Scientist: The target is a DUF427 domain-containing protein, with this sequence: MGNKNSRPSAKSGGASMKSASWNGATLASSDKTEVVEGNQYFPPESLKREYLEASTTTSTCPWKGQAHYYNLKVDGKVNKDAAFYYPQPKDAAKQIKDHVAFWKGVTVK

The starting binder is an antibody Fv, numbered sequentially along each chain: VH: QVQLVQSGAEVKKPGSSVKVSCKASGGIFSDYAISWVRQAPGQGLEYLGYIFPVNGFARYNQKFKGRVTITADKSTSTAYMELSSLRSEDTAVYYCARDEDPYPPDINLAYWGQGTMVTVSS VL: DVVMTQSPLSLPVTLGQPASISCRSSQSLLDDDGDQWLYWFQQRPGQSPRRLIYKASNRSSGVPDRFSGSGSGTDFTLKISRVEAEDVGVYYCMQTEGITITFGQGTKLEIK

Predicted complex (target, then binder):
Amino acid sequence: MGNKNSRPSAKSGGASMKSASWNGATLASSDKTEVVEGNQYFPPESLKREYLEASTTTSTCPWKGQAHYYNLKVDGKVNKDAAFYYPQPKDAAKQIKDHVAFWKGVTVK
Amino acid sequence: QVQLVQSGAEVKKPGSSVKVSCKASGGIFSDYAISWVRQAPGQGLEYLGYIFPVNGFARYNQKFKGRVTITADKSTSTAYMELSSLRSEDTAVYYCARDEDPYPPDINLAYWGQGTMVTVSS
Amino acid sequence: DVVMTQSPLSLPVTLGQPASISCRSSQSLLDDDGDQWLYWFQQRPGQSPRRLIYKASNRSSGVPDRFSGSGSGTDFTLKISRVEAEDVGVYYCMQTEGITITFGQGTKLEIK
């Protein structure tokens, strides 16, 4: 856990390969993920964008900023808003700019 | 439609621990942060921390560091708050609360459980 | 920690009259995107808290339009345009901008 005045940020996994998969497809694979609040954030260059569809959903975190979402589309199945990223993060979260985290049934190993 | 149902009242001795449960319904359990808030008799609200069940990440109010553990069981849609090394000042009603939005983490405490009275006395 | 200071702590009001509750934070709750990380809750006697207002000025679903929130930065106000008997209770502000979420000490609203 961070010090009293820092936003929580845990950096791990830099040397180990991580992958995200859903419905039989690998969505991302990288050894350069960032870990924030228990989520693996994949660098934008590691994404298989053929599986991603832009969503109009947004949400806002007071210290990370506004999140934008993707739907996942694999073999005709859709997982709405199952990926998110911060295109304009606040200073405390600048290390995850445009990195993508997965949830909603996506397996991250 | 959203319901948070907490476990029943408890009476504990100083130095012991208590574990309060919060069963959530309405929406996909793992998608929402669950927070814990307490209120001593005649006093205001005090935030304890939250858990995000999808990945098990929990954050705690530093005042309670080392004494509070917040966990979640996705298979039963239940969150837990455990407070150890109990003191008389820990006598309070303990509430769980859930956010309105399913996206991590945007704490907004839209829905509340009924509360669980924990009494710490010799 | 961000300190939240409410005033008054006790607020007797005549039925049908307006009420106003102030909440001041020790640091700005306004972020660079224009969001204000301030919330209002009502706790009726014997009940759990209920969220009234989110992000300073937005009414939660099911909250009557006689409740309104306003303010910016460090100074926030909850207004009730016409107090009804069911409005008796304690009102709390809460901030989520700081690392530790904190509440104001509460304002007890009573009918005189």
């Amino acid at each position: 856990m961070g010090n009293k005045n820092s936003r929580p940020s845990a950096k791990s996994g830099g040397a180990s390969m991580k992958s995200a998969s859903w419905n039989g497809a690998t969505l991302a694979s990288s050894d350069k993920t960032e870990v924030v609040e228990g989520n693996q954030y994949f660098p934008p260059e590691s994404l298989k964008r053929e599986y991603l569809e832009a969503s109009t959903t947004t949400s806002t975190c007071p210290w990370k900023g506004q999140a934008h979402y993707y739907n996942l589309k694999v073999d005709g199945k859709v997982n709405k808003d199952a990926a998110f990223y911060y295109p304009q993060p606040k200073d405390a979260a600048k290390q995850i700019k445009d990195h993508v985290a997965f949830w909603k049934g996506v397996t991250v190993k | 439609q959203v319901q948070l149902v907490q476990s029943g009242a408890e009476v504990k001795k100083p130095g012991s621990s208590v574990k309060v449960s919060c069963k959530a319904s309405g929406g996909i359990f793992s998608d929402y942060a669950i927070s814990w808030v307490r209120q001593a008799p005649g006093q205001g609200l005090e935030y304890l921390g939250y858990i995000f069940p999808v990945n098990g990440f929990a954050r705690y109010n530093q005042k309670f560091k080392g004494r509070v553990t917040i966990t979640a069981d996705k298979s039963t849609s239940t969150a837990y708050m455990e407070l150890s090394s109990l003191r008389s000042e820990d006598t309070a009603v303990y509430y769980c609360a859930r956010d309105e939005d399913p996206y991590p983490p945007d704490i907004n405490l839209a829905y509340w459980g009924q509360g669980t009275m924990v009494t710490v006395s010799s | 920690d961000v300190v939240m200071t409410q005033s008054p702590l006790s607020l007797p009001v005549t039925l049908g009259q307006p009420a106003s509750i102030s909440c001041r934070s020790s640091q700005s709750l306004l972020d660079d995107d224009g969001d204000q990380w301030l919330y209002w809750f009502q706790q009726r006697p014997g009940q759990s808290p209920r969220r009234l207002i989110y992000k300073a000025s937005n009414r939660s679903s099911g909250v009557p339009d006689r409740f309104s929130g306003s303010g910016s930065g460090t100074d926030f106000t909850l207004k009730i345009s016409r107090v009804e008997a069911e409005d008796v209770g304690v009102y709390y502000c809460m901030q989520t901008e700081g690392i530790t979420i904190t509440f104001g000490q509460g304002t007890k609203l009573e009918i005189k």

Where do they meet?

Colleague: The heavy chain's CDR-H2 loop gathers around target Glu37, Gly38 and Asn39, while CDR-H1 and CDR-H3 cover an aromatic patch of target Tyr69, Phe84 and Trp103. The light chain's CDR-L1 meets target Thr60, Cys61, Pro62 and Lys90. All the structures and effects we discuss are computed predictions, not measurements.

Scientist: Taking the start as the reference, what does proline in place of heavy Tyr103 do?

Colleague: It is predicted to diminish binding. This CDR-H3 tyrosine lies against target Thr57, Tyr69, Asp81 and Trp103 and hydrogen bonds to Asp81. Proline has neither the reach nor the hydroxyl, which may be why the variant cannot be placed reliably on the target.

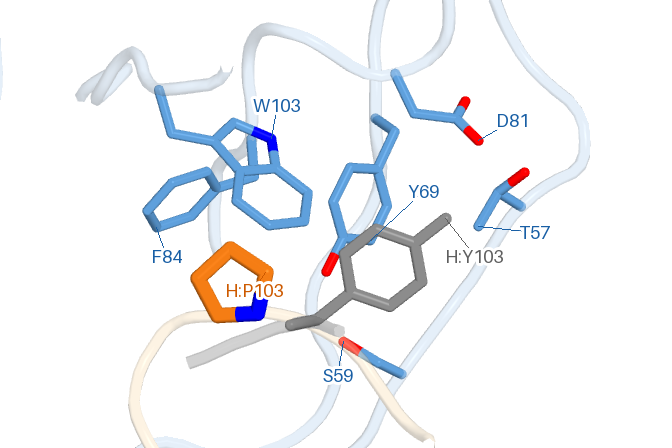
Proline (orange) in place of heavy Tyr103 (gray), with target residues in blue, including Tyr69, Asp81 and Trp103. These views use one predicted model apiece and draw its polar contacts as dashes; only those that persist from model to model count as bonds in the text.

Scientist: What about serine in place of heavy Arg59, with tyrosine in place of light Asp35?

Colleague: The pair is predicted to be tolerated, without a gain, so the reference stays. The pose shifts, and target Glu37 loses its salt bridge to the arginine and its hydrogen bond to heavy Tyr50. The new CDR-L1 tyrosine rests on target Thr60, which the aspartate only grazes, and may offset those losses.

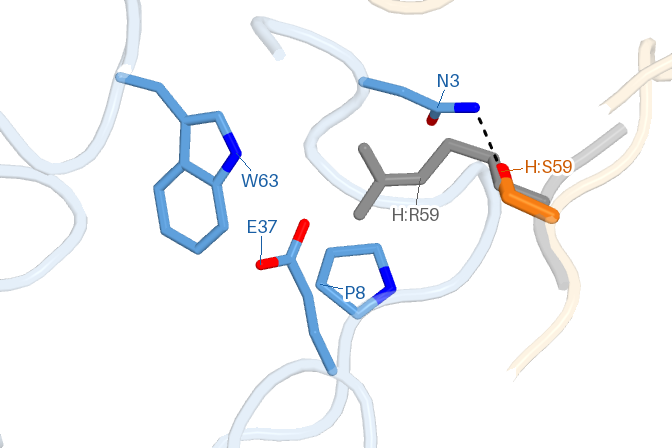
Serine in place of heavy Arg59, with target Glu37 and Trp63.

Scientist: And histidine in place of heavy Pro104?

Colleague: That variant is expected to be a weaker binder. The CDR-H3 proline sits against target Phe84, whereas the histidine's position is uncertain. A compact, rigid ring probably suits this aromatic surface and helps shape the loop.

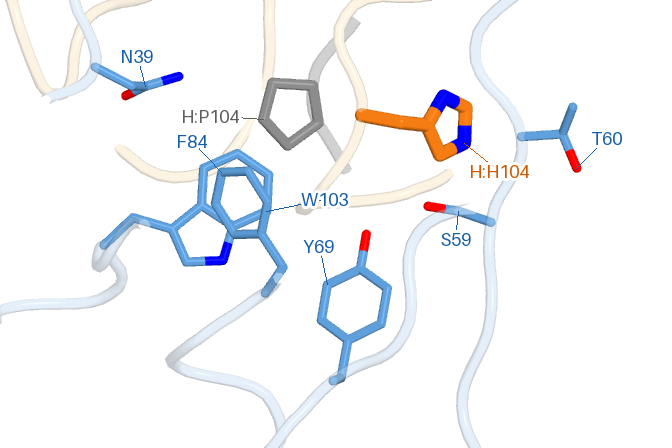
Histidine in place of heavy Pro104, with target Tyr69, Phe84 and Trp103.

Scientist: How does tyrosine in place of light Trp37 fare?

Colleague: It is predicted to be very damaging. The CDR-L1 tryptophan spans target Thr60, Cys61 and Pro62, and with tyrosine no dependable arrangement emerges. Being aromatic is apparently not enough here.

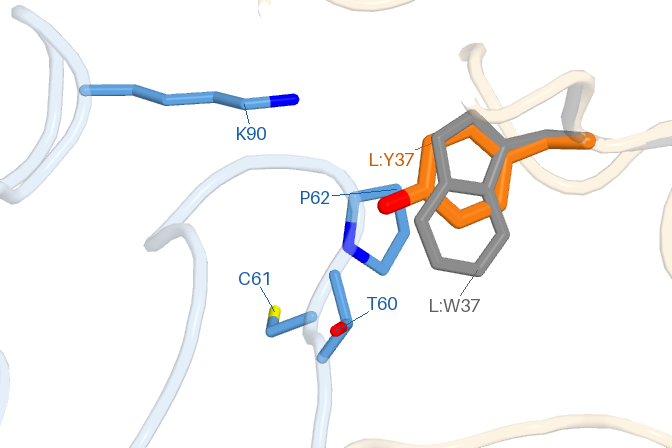
Tyrosine in place of light Trp37, overlaid on the reference pose, with target Thr60, Cys61 and Pro62.

Scientist: What happens with lysine in place of heavy Asp31?

Colleague: The predicted effect is strongly negative. This CDR-H1 aspartate leans on target Trp103, and the lysine variant has no trustworthy pose. A longer, positive side chain may fit poorly or be repelled by nearby target Lys104.

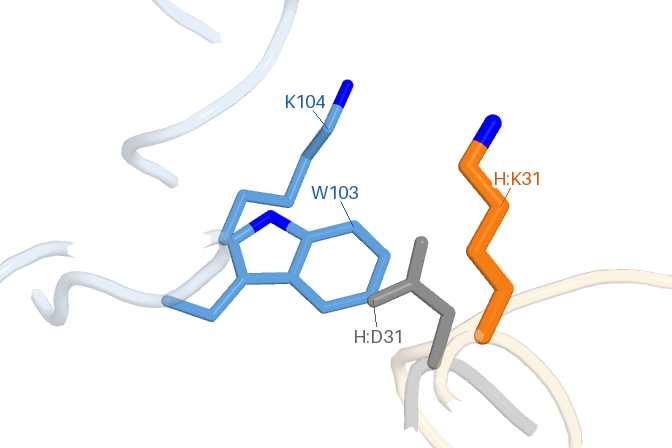
Lysine in place of heavy Asp31, with target Trp103 and Lys104.

Scientist: And isoleucine in place of light Trp37?

Colleague: This is expected to be a far weaker binder. Tryptophan's contact with target Thr60 through Pro62 gives way to an uncertain interface. Isoleucine is hydrophobic, but its branched shape presumably cannot replace a broad, flat ring.

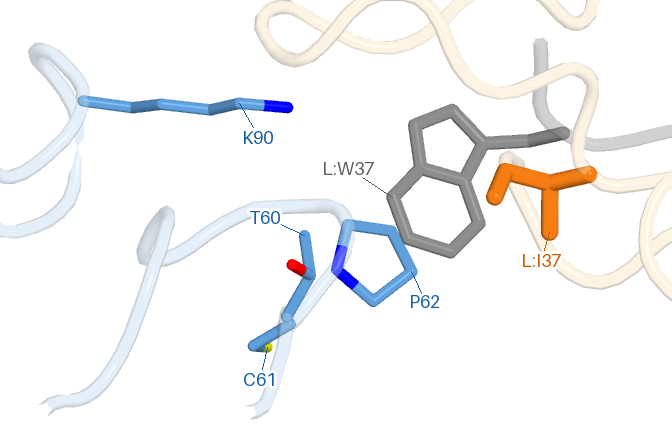
Isoleucine in place of light Trp37, with target Thr60, Cys61, Pro62 and Lys90.

Scientist: What does tyrosine in place of heavy Val54 do?

Colleague: It is predicted to boost binding greatly, and this variant becomes the reference. The CDR-H2 valine makes no consistent contact, while tyrosine settles against target Trp103. The longer aromatic side chain likely fills space that valine cannot reach.

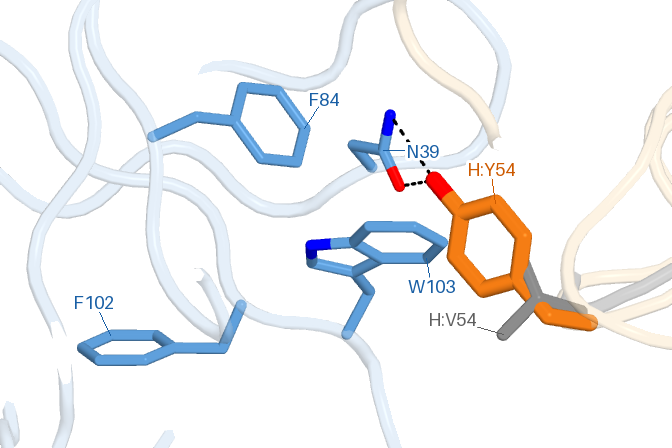
Tyrosine in place of heavy Val54, with target Asn39 and Trp103.

Scientist: On that reference, what about leucine in place of light Trp37?

Colleague: It is predicted to be very harmful. Leucine offers less surface than tryptophan to target Thr60, Cys61 and Pro62, and the binder's placement becomes doubtful. Heavy Tyr54 does not appear to compensate.

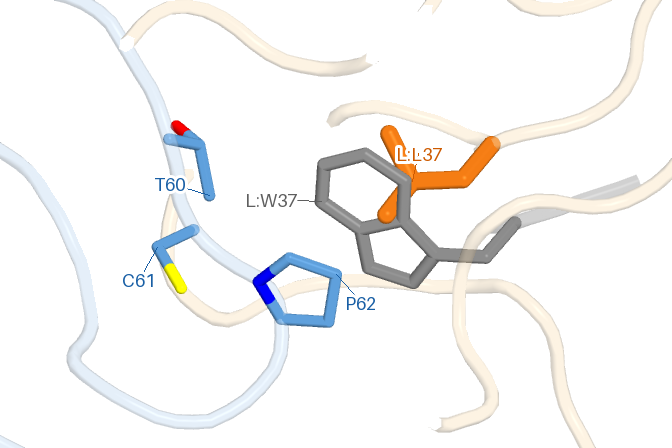
Leucine in place of light Trp37, with target Thr60, Cys61 and Pro62.

Scientist: And serine in place of heavy Pro105?

Colleague: The predicted effect is neutral, and the edit is not kept. The CDR-H3 proline presses on target Ser59, while serine only brushes Ser59 and Thr60. Hydrogen bonds to the target's backbone appear between heavy Tyr54 and Lys104 and between heavy Asp106 and Thr60, but heavy Asn55 loses its bond to target Gly38. These changes seem to cancel.

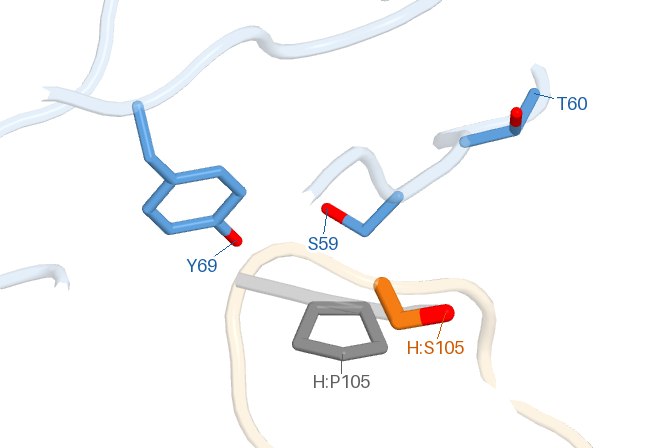
Serine in place of heavy Pro105, with target Ser59, Thr60 and Tyr69.

Scientist: How about valine in place of light Trp37?

Colleague: That edit is predicted to diminish binding sharply. Valine is probably too short to cover target Thr60 through Pro62 as tryptophan does, though the modelled complex is too uncertain to show its contacts.

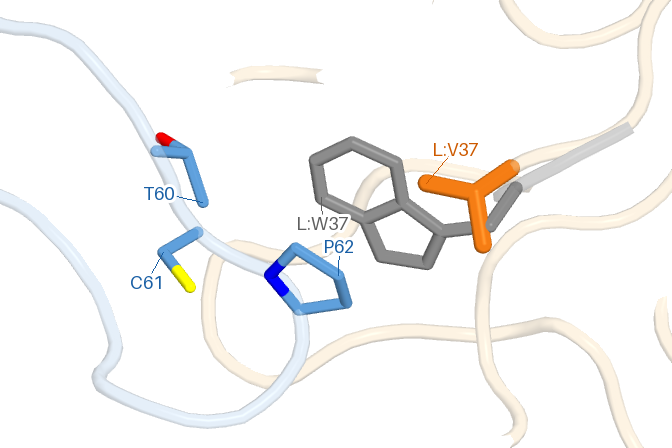
Valine in place of light Trp37, overlaid on the reference pose, with target Thr60, Cys61 and Pro62.

Scientist: What comes of isoleucine in place of heavy Phe57, with tyrosine in place of light Asp33?

Colleague: Together they are predicted to be highly damaging. The CDR-H2 phenylalanine covers target Glu37 and Gly38, whereas the CDR-L1 aspartate has no lasting contact. Losing the ring is a plausible cause, but the variant has no reliable pose and neither edit is tested alone.

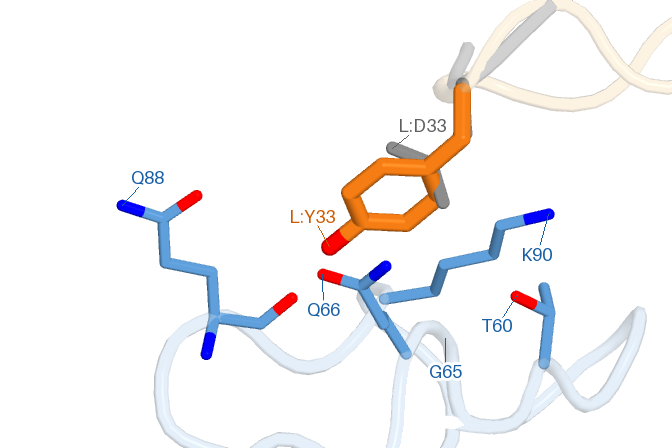
Tyrosine in place of light Asp33, overlaid on the reference pose, with target Thr60, Gln66 and Lys90.

Scientist: And leucine in place of both heavy Pro104 and light Trp37?

Colleague: A much weaker binder is expected. In the reference, the proline touches target Tyr69 and Phe84 and the tryptophan covers target Thr60 through Pro62; neither leucine can be located with confidence. The light edit is already predicted to be very harmful alone, so the heavy edit's share is unclear.

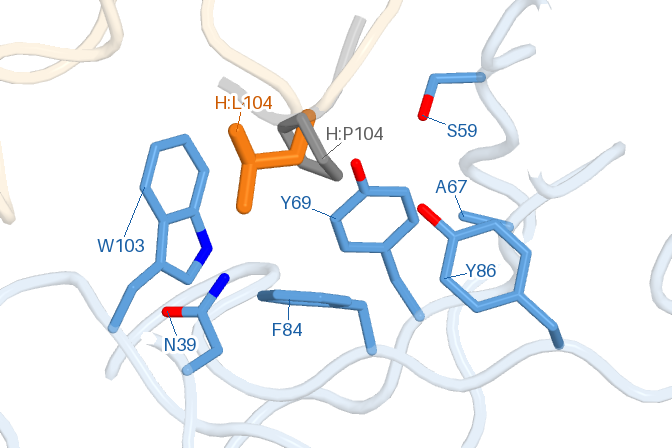
Leucine in place of heavy Pro104, with target Tyr69, Phe84 and Tyr86.

Scientist: What about leucine in place of heavy Phe52?

Colleague: It is predicted to be advantageous, and joins heavy Tyr54 in the reference. The CDR-H2 phenylalanine has no stable contact, and leucine only skims target Glu37. However, the pose shifts: heavy Asp31 gains a salt bridge to target Lys104 and heavy Tyr103 meets target Glu37, while heavy Asn55 lets go of target Gly38. The benefit may be indirect, with a smaller side chain letting its neighbours resettle.

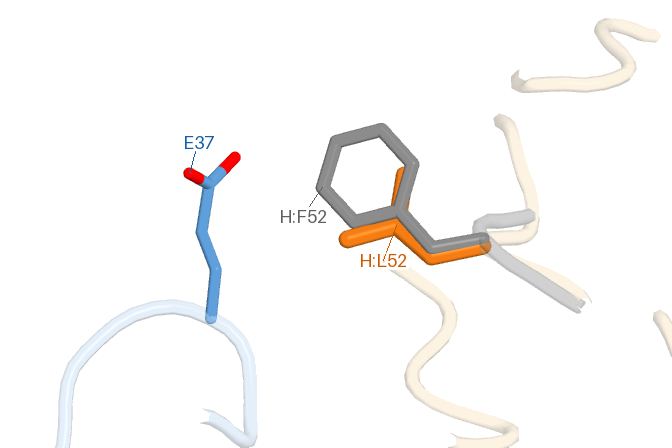
Leucine in place of heavy Phe52, with target Glu37.

Scientist: How does asparagine in place of heavy Asp31 compare?

Colleague: It is predicted to be harmless but no improvement, so aspartate stays. Asparagine keeps the contact with target Trp103 and gives up the salt bridge to Lys104. Heavy Tyr54 and Asn55 gain packing against target Asn39 and Gly38, respectively, and heavy Tyr103 loses a hydrogen bond to Asn39. Set beside the lysine variant, this suggests that a short polar side chain suffices without a negative charge.

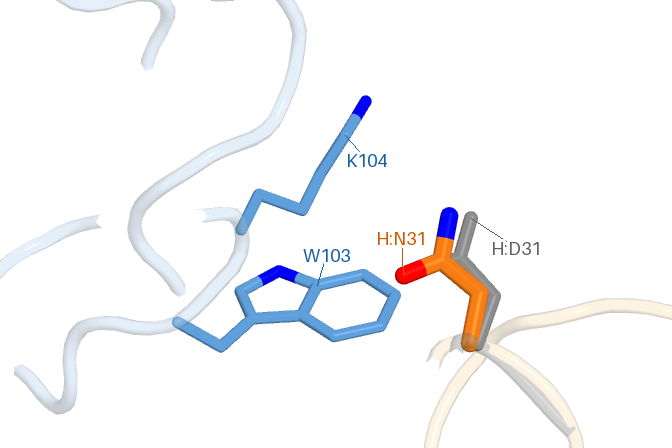
Asparagine in place of heavy Asp31, with target Trp103 and Lys104.

Scientist: And glutamine in place of heavy Tyr54, with leucine in place of heavy Phe57?

Colleague: The predicted effect is negative and large. In the reference, the tyrosine hydrogen bonds to target Asn39 and lies against Trp103, and the phenylalanine covers target Glu37 and Gly38. Without both rings, no convincing pose is found. Lost aromatic packing is a likely reason, but the cost cannot be divided between the edits.

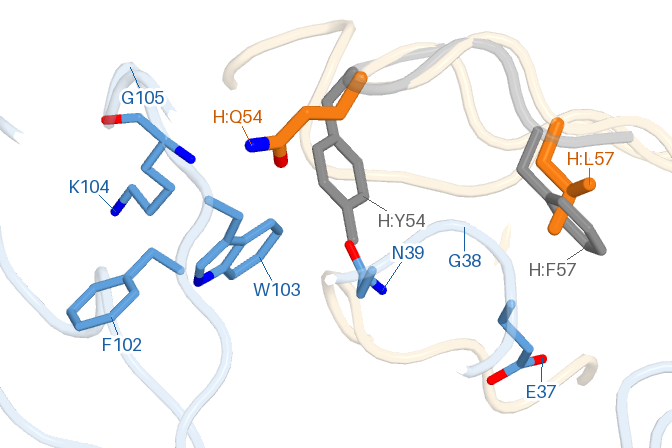
Glutamine in place of heavy Tyr54 and leucine in place of heavy Phe57, with target Glu37, Gly38, Asn39 and Trp103.

Scientist: What about serine in place of heavy Pro105, with asparagine in place of light Thr96?

Colleague: The pair is predicted to be helpful, and both edits enter the reference. Serine again trades proline's packing on target Ser59 for glancing contact with Ser59 and Thr60. The CDR-L3 asparagine, like the threonine, hardly reaches target Pro62. Heavy Leu52 now rests on target Glu37 and heavy Asp106 forms a backbone-to-backbone hydrogen bond with target Thr60, while light Trp37 loses target Cys61. Serine alone is neutral on an earlier reference and asparagine is never tested alone, so the credit belongs to the pair.

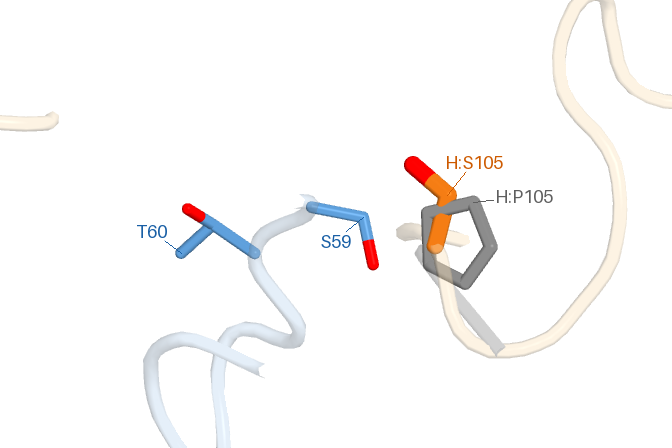
Serine in place of heavy Pro105, with target Ser59 and Thr60.

Scientist: Which variant ranks highest overall?

Colleague: That one, which is expected to be a far stronger binder than the start and has a confidently predicted interface. It carries leucine in place of heavy Phe52, tyrosine in place of heavy Val54, serine in place of heavy Pro105 and asparagine in place of light Thr96. Its sequence is: VH: QVQLVQSGAEVKKPGSSVKVSCKASGGIFSDYAISWVRQAPGQGLEYLGYILPYNGFARYNQKFKGRVTITADKSTSTAYMELSSLRSEDTAVYYCARDEDPYPSDINLAYWGQGTMVTVSS VL: DVVMTQSPLSLPVTLGQPASISCRSSQSLLDDDGDQWLYWFQQRPGQSPRRLIYKASNRSSGVPDRFSGSGSGTDFTLKISRVEAEDVGVYYCMQNEGITITFGQGTKLEIK

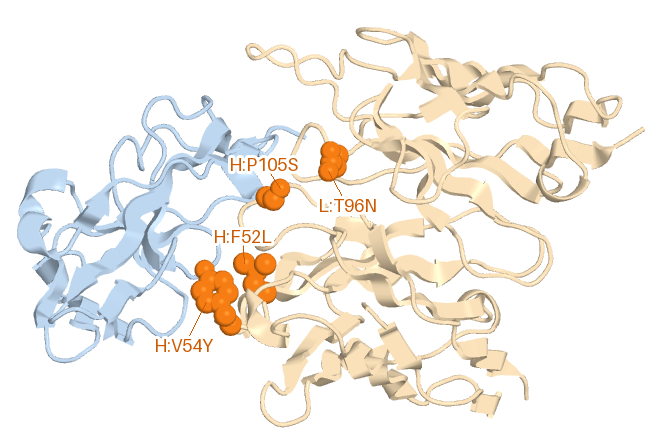
The whole final complex, with the target pale blue, the binder pale orange and side chains that differ from the start as orange spheres.

Scientist: So what does this target want from a binder?

Colleague: The predictions favor rings against its exposed surfaces: tryptophan at light 37 over target Thr60 and Pro62, and tyrosine at heavy 54 against target Trp103, with a hydrogen bond to Asn39. They favor keeping heavy Tyr103, which ends up hydrogen bonded to target Glu37 and Asn39, and heavy Pro104 against target Tyr69 and Phe84. Heavy Phe57 also looks worth keeping, though that evidence comes only from paired edits.

Beside target Glu37, they prefer leucine to phenylalanine at heavy 52. Heavy 31 suits a short polar residue, either aspartate or asparagine, and heavy Ser105 with light Asn96 is favored as a pair. The salt bridges from heavy Asp31 and Arg59 seem negotiable when other contacts form.

The predictions argue against lysine at heavy 31, proline at heavy 103, histidine at heavy 104 and, most consistently, a smaller side chain in place of light Trp37.